# Reshaping a nanobody against a Mut7-C domain-containing protein

A glutamate sits on a helix of this target, offering a charged tip for hydrogen bonds and a short carbon stem for packing. Nearby lie two helical alanines and a strand with accessible backbone. The target is a ubiquitin Mut7-C domain-containing protein from Chloroflexota, possibly just one domain of it, and the binder is a nanobody.

Target sequence: MKIYLGGHLNFYHPQKGNWLAVELESPARLTEILQAAGIPLGEVHLVVINGEQVDLQEAMISAEAEVKLYPAVGGGK

Starting nanobody: EVQLQASGGGLVQPGGSLRLSCAASGIIYSLNLMSWYRQAPGKQREVVATILSDGSTSYQDSVEGRFTISRDMAKNTVYLQMNSLKPEDTAVYFCNALVYSGVLKQYWGQGTQVTVSS

All structures and binding effects here were computed, not measured in a laboratory. Numbering runs sequentially along each chain and follows no antibody scheme.

At the start, the nanobody's Ser35, Tyr37 and Thr50 hydrogen-bonded to that glutamate, the target's Glu32, while CDR3 ran alongside the target's strand. Each design was built on, and compared with, the incumbent, meaning the best design so far.

## 1. L52F

My read on L52F was a predicted loss in affinity. The binder's Leu52, in CDR2, had packed against the target's Gln35, but the variant had no reliable binding arrangement. A rigid aromatic ring may have been too bulky beside the helix.

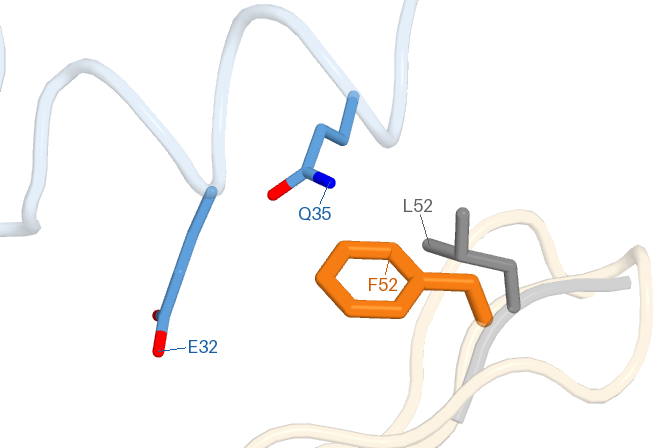
L52F near the target's Glu32 and Gln35, with the old side chain gray, the new one orange and target residues blue. Throughout, dashed lines are the polar contacts of just the one model drawn; the description keeps to bonds found in a majority of the models.

## 2. S35T/Y100Q

Here was the deal with S35T/Y100Q: it was predicted to bind worse. The binder's Ser35 (CDR1) had hydrogen-bonded to the target's Glu32, and its Tyr100 (CDR3) had rested on the target's Pro14. The variant could not be placed confidently. Aromatic rings pack well against proline, but either substitution could have been responsible.

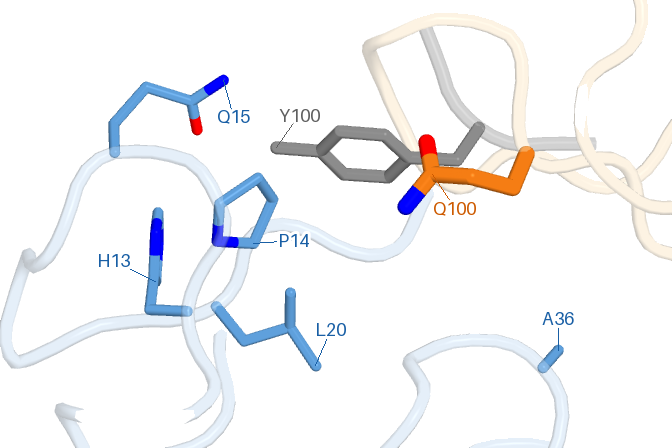
Y100Q near the target's His13, Pro14 and Gln15.

## 3. Q106L

The Q106L variant was expected to bind far less strongly. In CDR3, Gln106 had paired its backbone with the target's Glu23, packed on Leu24 and hydrogen-bonded to the backbone of Glu25 and Ser26. No trustworthy complex emerged with leucine, whose side chain presumably left that loop without a polar partner.

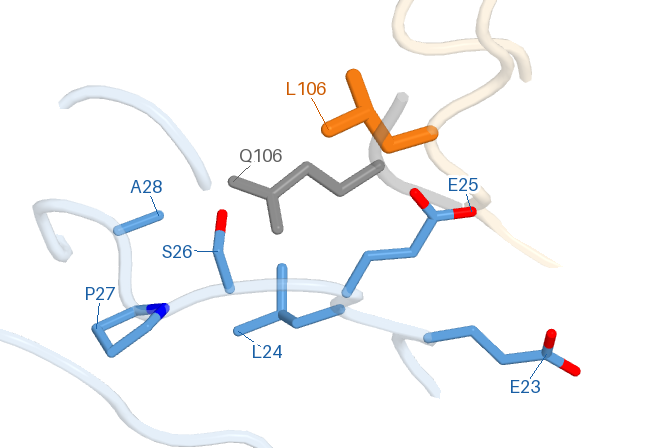
Q106L beside the target's Glu23 through Ala28.

## 4. T50R

T50R on the target was a large predicted impairment. The binder's Thr50, in CDR2, had hydrogen-bonded to the target's Glu32, and the variant's placement was uncertain. Arginine looks like a natural partner for glutamate, but it may have been too long here, or repelled by the target's nearby Arg29.

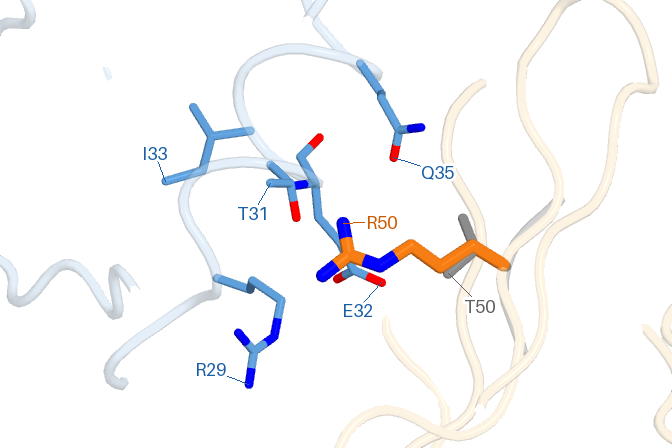
T50R laid onto the earlier design's pose, near the target's Arg29 and Glu32.

## 5. L104N

I read L104N as a large loss in predicted affinity. In CDR3, Leu104 had made backbone hydrogen bonds with the target's Ala21 and Glu23 while packing on Val22, Ile33 and Ala36. With asparagine, the complex was unresolved. A polar amide probably suited this greasy patch between strand and helix poorly.

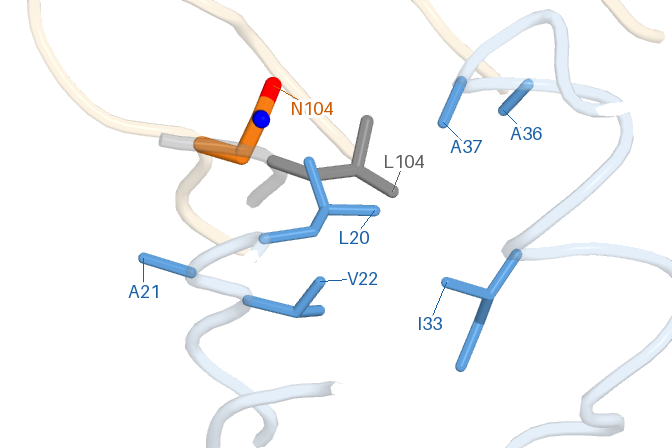
L104N near the target's Val22, Ile33 and Ala36.

## 6. L98V

The story with L98V was weaker predicted binding. The binder's Leu98, in CDR3, had packed on the target's Glu32 and Ala36. The variant yielded no dependable structure, though valine, one carbon shorter, may simply have fallen short of the helix.

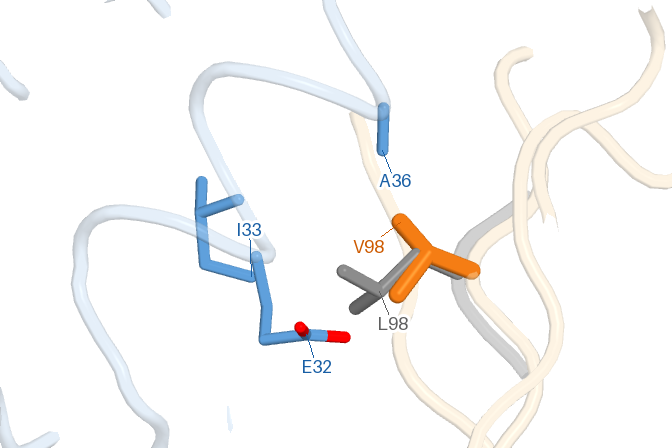
L98V facing the target's Glu32, Ile33 and Ala36.

## 7. L33Y

The L33Y variant was predicted to bind about as strongly as the incumbent. In CDR1, tyrosine kept leucine's packing on the target's Glu32 and Ala36 and added a hydrogen bond to Glu32. The binder's Arg45 also gained a bond to the target's Ser26, but its Thr50 lost the one to Glu32. These changes may have canceled out, and the incumbent stayed.

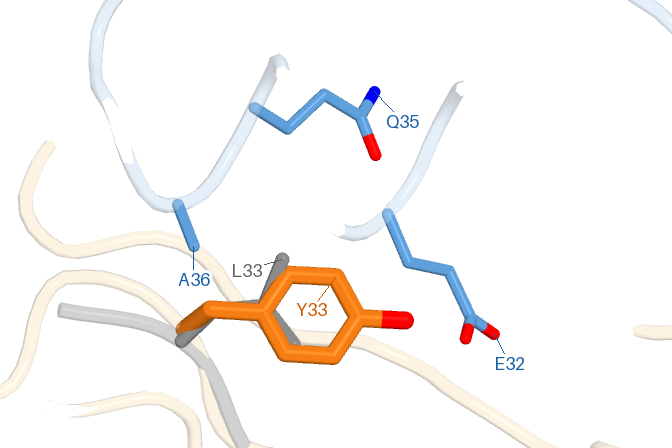
L33Y near the target's Glu32, Gln35 and Ala36.

## 8. L104G

L104G came out as a severe computed impairment, with no credible docking. Glycine could in principle keep Leu104's backbone bonds to the target's strand, but it has no side chain to cover Val22, Ile33 and Ala36. Its flexibility may also have loosened CDR3.

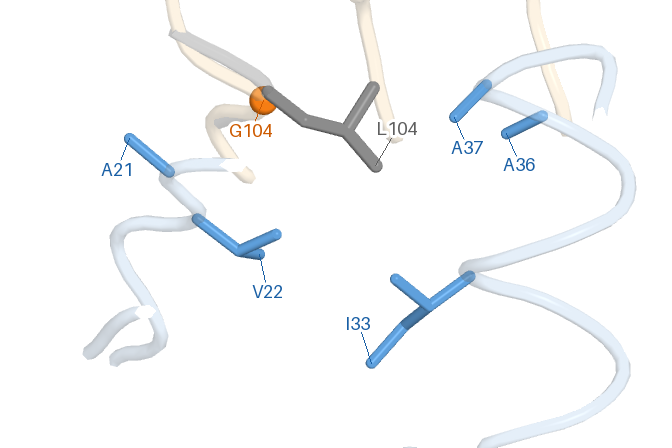
L104G near the target's Val22, Ile33 and Ala36.

## 9. S35P/V103I

My read on S35P/V103I was lower predicted affinity. The binder's Ser35 had bonded to the target's Glu32, and its Val103 (CDR3) had lain across the target's Ala21, Val22 and Glu23. The new interface was too uncertain to interpret. Proline lacks a hydroxyl and can distort a strand, but its effect could not be separated from isoleucine's.

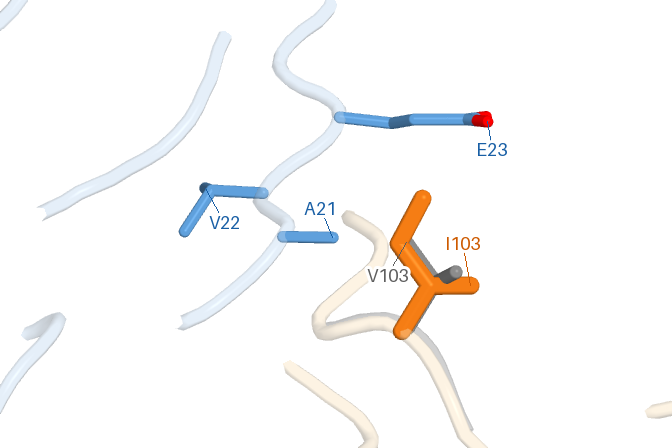
V103I against the target's Ala21, Val22 and Glu23.

## 10. Q106K

With Q106K, the deal was worse modelled binding and no settled orientation. Lysine can donate hydrogen bonds, but unlike glutamine's amide, its side chain cannot accept them. The target's backbone at Glu25 and Ser26 seemed to favor the amide, despite the acidic residues nearby.

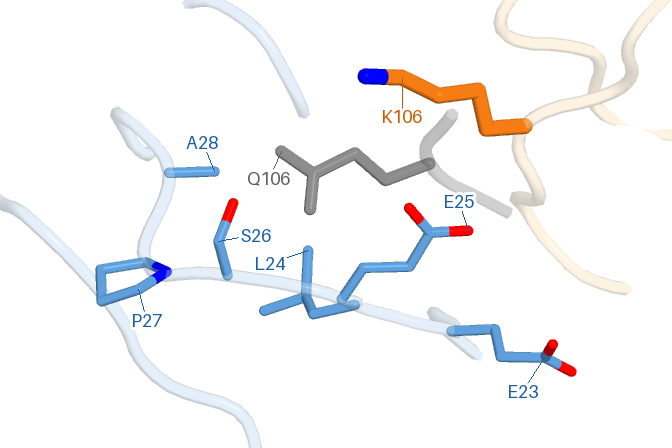
Q106K beside the target's Glu23 through Ala28.

## 11. V99I

The V99I variant was expected to bind more strongly, and it became the incumbent. Neither valine nor isoleucine at this CDR3 position touched the target consistently, so contacts did not explain the gain. The extra carbon may have helped support the loop.

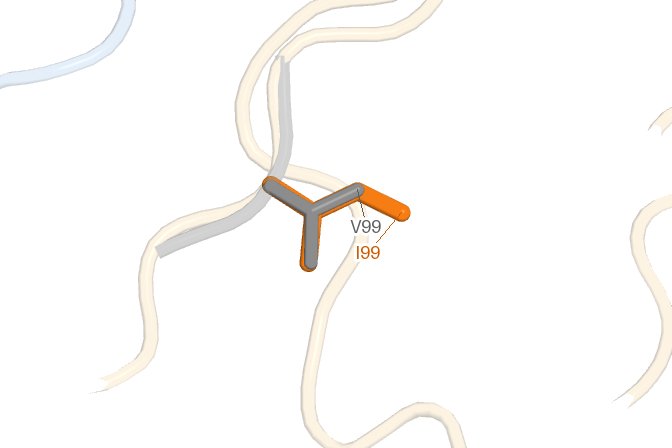
V99I, with no target residue close enough to draw.

## 12. L98Y

L98Y on the target was a large predicted improvement, and it was carried forward alongside V99I. Tyrosine kept leucine's packing on the target's Glu32 and Ala36 and added a hydrogen bond to Glu32. Where valine had perhaps fallen short, a long ring tipped with a hydroxyl seemed to serve both the nonpolar surface and the charge.

The neighbors shifted too. The binder's Leu33 took over from Leu52 in packing on the target's Gln35, its Leu104 traded the target's Ile33 for Ala37, and its Ser35 let go of Glu32.

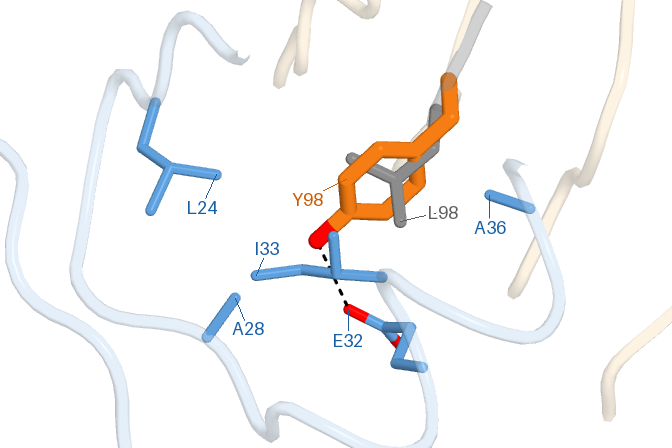
L98Y near the target's Glu32, Ile33 and Ala36.

## 13. T57I/K105R

I read T57I/K105R as a gain in predicted affinity, and both substitutions joined the incumbent. In CDR3, Lys105 had by then only packed on the target's Glu23, whereas arginine also formed a salt bridge with it. The binder's framework residue Trp108 gained a backbone hydrogen bond to the target's Glu25. Position 57, in CDR2, made no lasting contact before or after. Arginine's broad charged tip offered a plausible explanation, but neither substitution was tested alone.

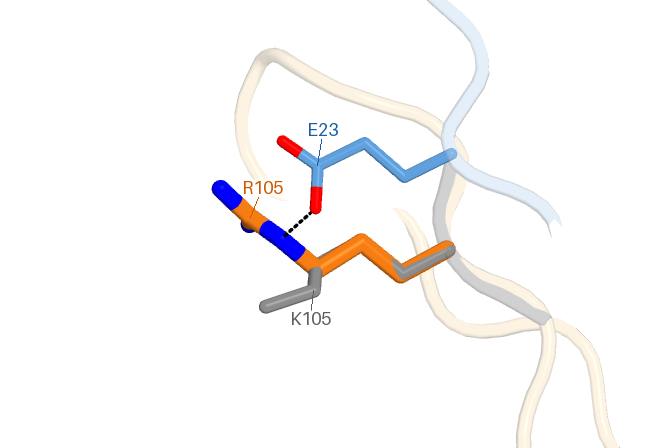
K105R beside the target's Glu23.

## 14. N32F

The upshot of N32F was much weaker predicted binding. The binder's Asn32, in CDR1, had packed on the target's Ala36 and hydrogen-bonded to its backbone. Phenylalanine kept neither contact, suggesting that this spot called for a small polar group. The binder's Leu104 gained packing on the target's Val22, but Trp108 lost its bond to Glu25.

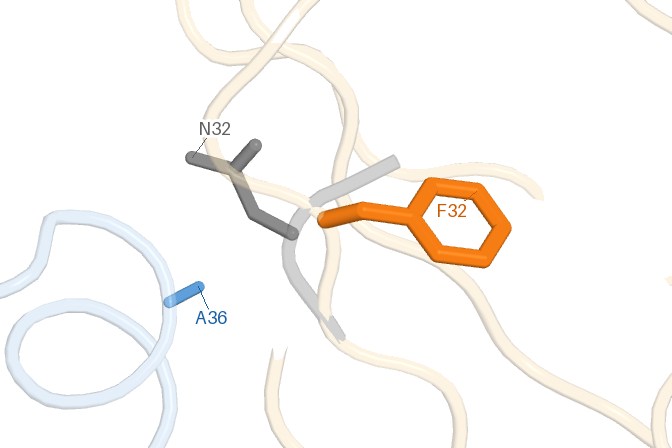
N32F near the target's Ala36.

## 15. L104W

The L104W variant was predicted to bind far less strongly. Tryptophan kept leucine's packing on the target's Ala36 and Ala37 and added Leu20 and Val22. However, it lost the backbone bond to Ala21, keeping only the one to Glu23. The binder's Val103 also slipped off Val22, and Trp108 lost its Glu25 bond. The big ring probably pried CDR3 away from the strand, at a cost the extra packing could not repay.

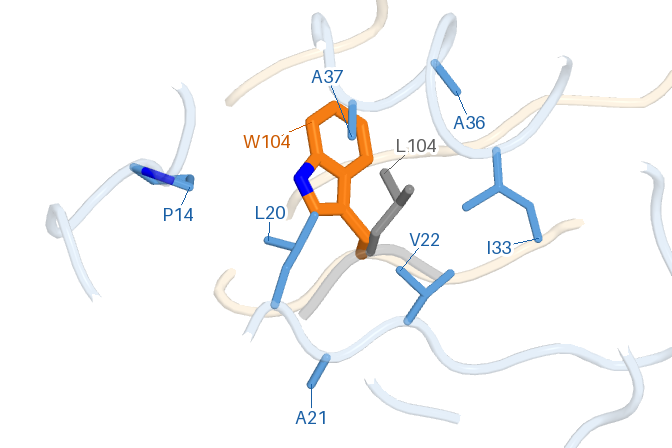
L104W near the target's Leu20, Val22, Ala36 and Ala37.

## 16. Y98H/Y100L

Y98H/Y100L was a large computed impairment. The binder's His98 still touched the target's Ala36 but lost both the packing and the hydrogen bond that tyrosine had made with Glu32. Leu100 still rested on the target's Pro14. Elsewhere, Leu104 picked up the target's Val22 and Trp108 lost its Glu25 bond. Histidine's shorter reach was the likelier culprit, though Y100L may have contributed.

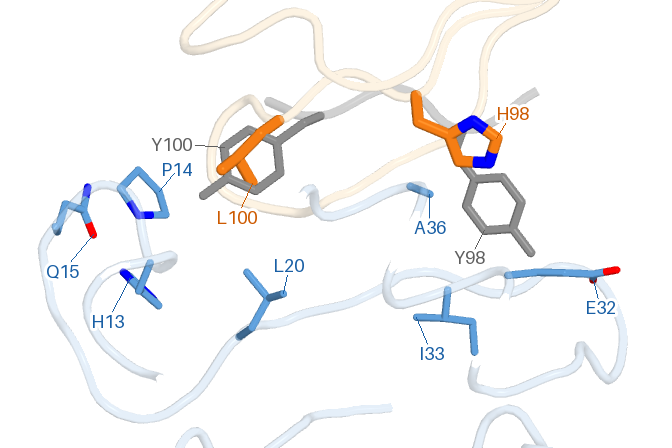
Y98H/Y100L near the target's Pro14, Glu32 and Ala36.

## 17. S53G/S56G

My read on S53G/S56G was a predicted drop in affinity. Neither CDR2 position held a steady contact with the target, as serine or as glycine. The binder's Trp108 lost its bond to the target's Glu25, but the contacts did not show why. Two glycines may have made CDR2 floppier.

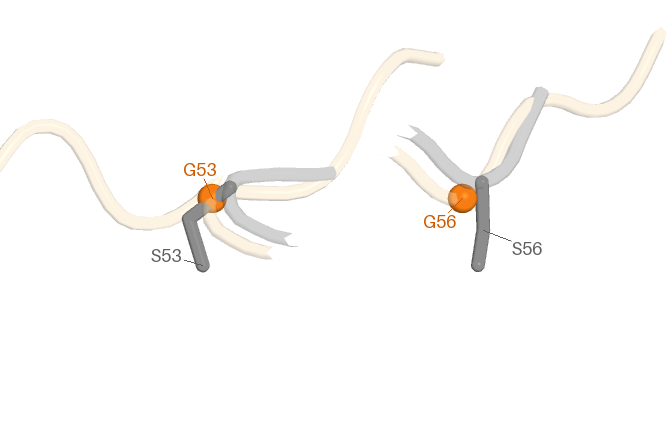
S53G/S56G, with no target residue close enough to draw.

## 18. L52I

The deal with L52I was roughly unchanged predicted binding, so the incumbent stayed. The binder's Leu52 was back against the target's Gln35 in the incumbent, and isoleucine packed there too. Unlike phenylalanine, it matches leucine's size, which probably explained the tolerance.

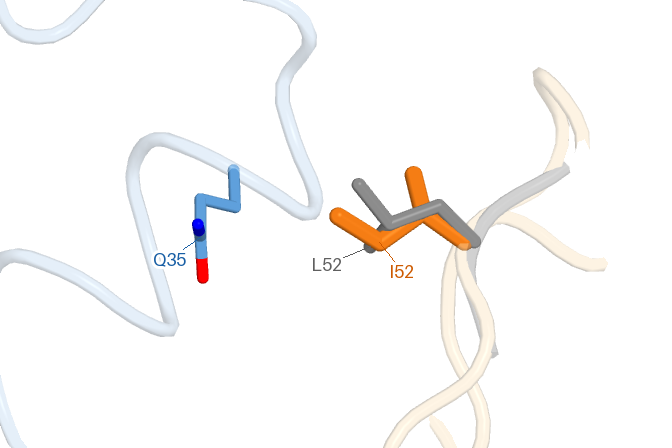
L52I against the target's Gln35.

## What this target wants from a binder

The best design overall was design 13, carrying T57I/L98Y/V99I/K105R. It was predicted to bind far better than the starting nanobody, with a confidently modelled interface.

Final nanobody: EVQLQASGGGLVQPGGSLRLSCAASGIIYSLNLMSWYRQAPGKQREVVATILSDGSISYQDSVEGRFTISRDMAKNTVYLQMNSLKPEDTAVYFCNAYIYSGVLRQYWGQGTQVTVSS

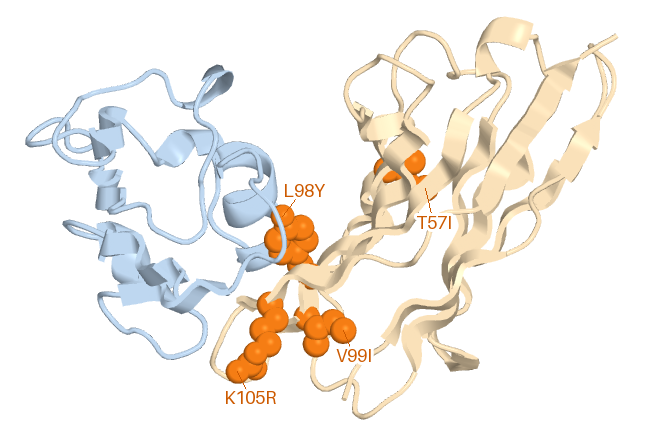
The final complex, with the target pale blue, the binder pale orange and the side chains that differ from the start as orange spheres.

At the target's helix, the predictions favored tyrosine at binder position 98, covering Glu32 and Ala36 while joining the binder's Tyr37 in hydrogen-bonding to Glu32. They also favored the small polar Asn32 against the backbone of the target's Ala36. Binder position 33 accepted leucine or tyrosine, and position 52 leucine or isoleucine.

Along the target's strand and the following loop, they favored backbone pairing with Ala21 and Glu23, a medium-sized hydrophobic leucine at binder position 104, and glutamine's amide at 106. Around these, the binder's Arg105 formed a salt bridge with Glu23, Trp108 bonded to Glu25 and Ser26, and Tyr100 rested on Pro14. Isoleucine at binder position 99 helped without steady contact.

The predictions argued against phenylalanine at binder positions 32 and 52, arginine at 50, valine at 98, leucine or lysine at 106, and paired glycines in CDR2. Position 104 was especially particular: polar, tiny and oversized replacements all brought large predicted losses.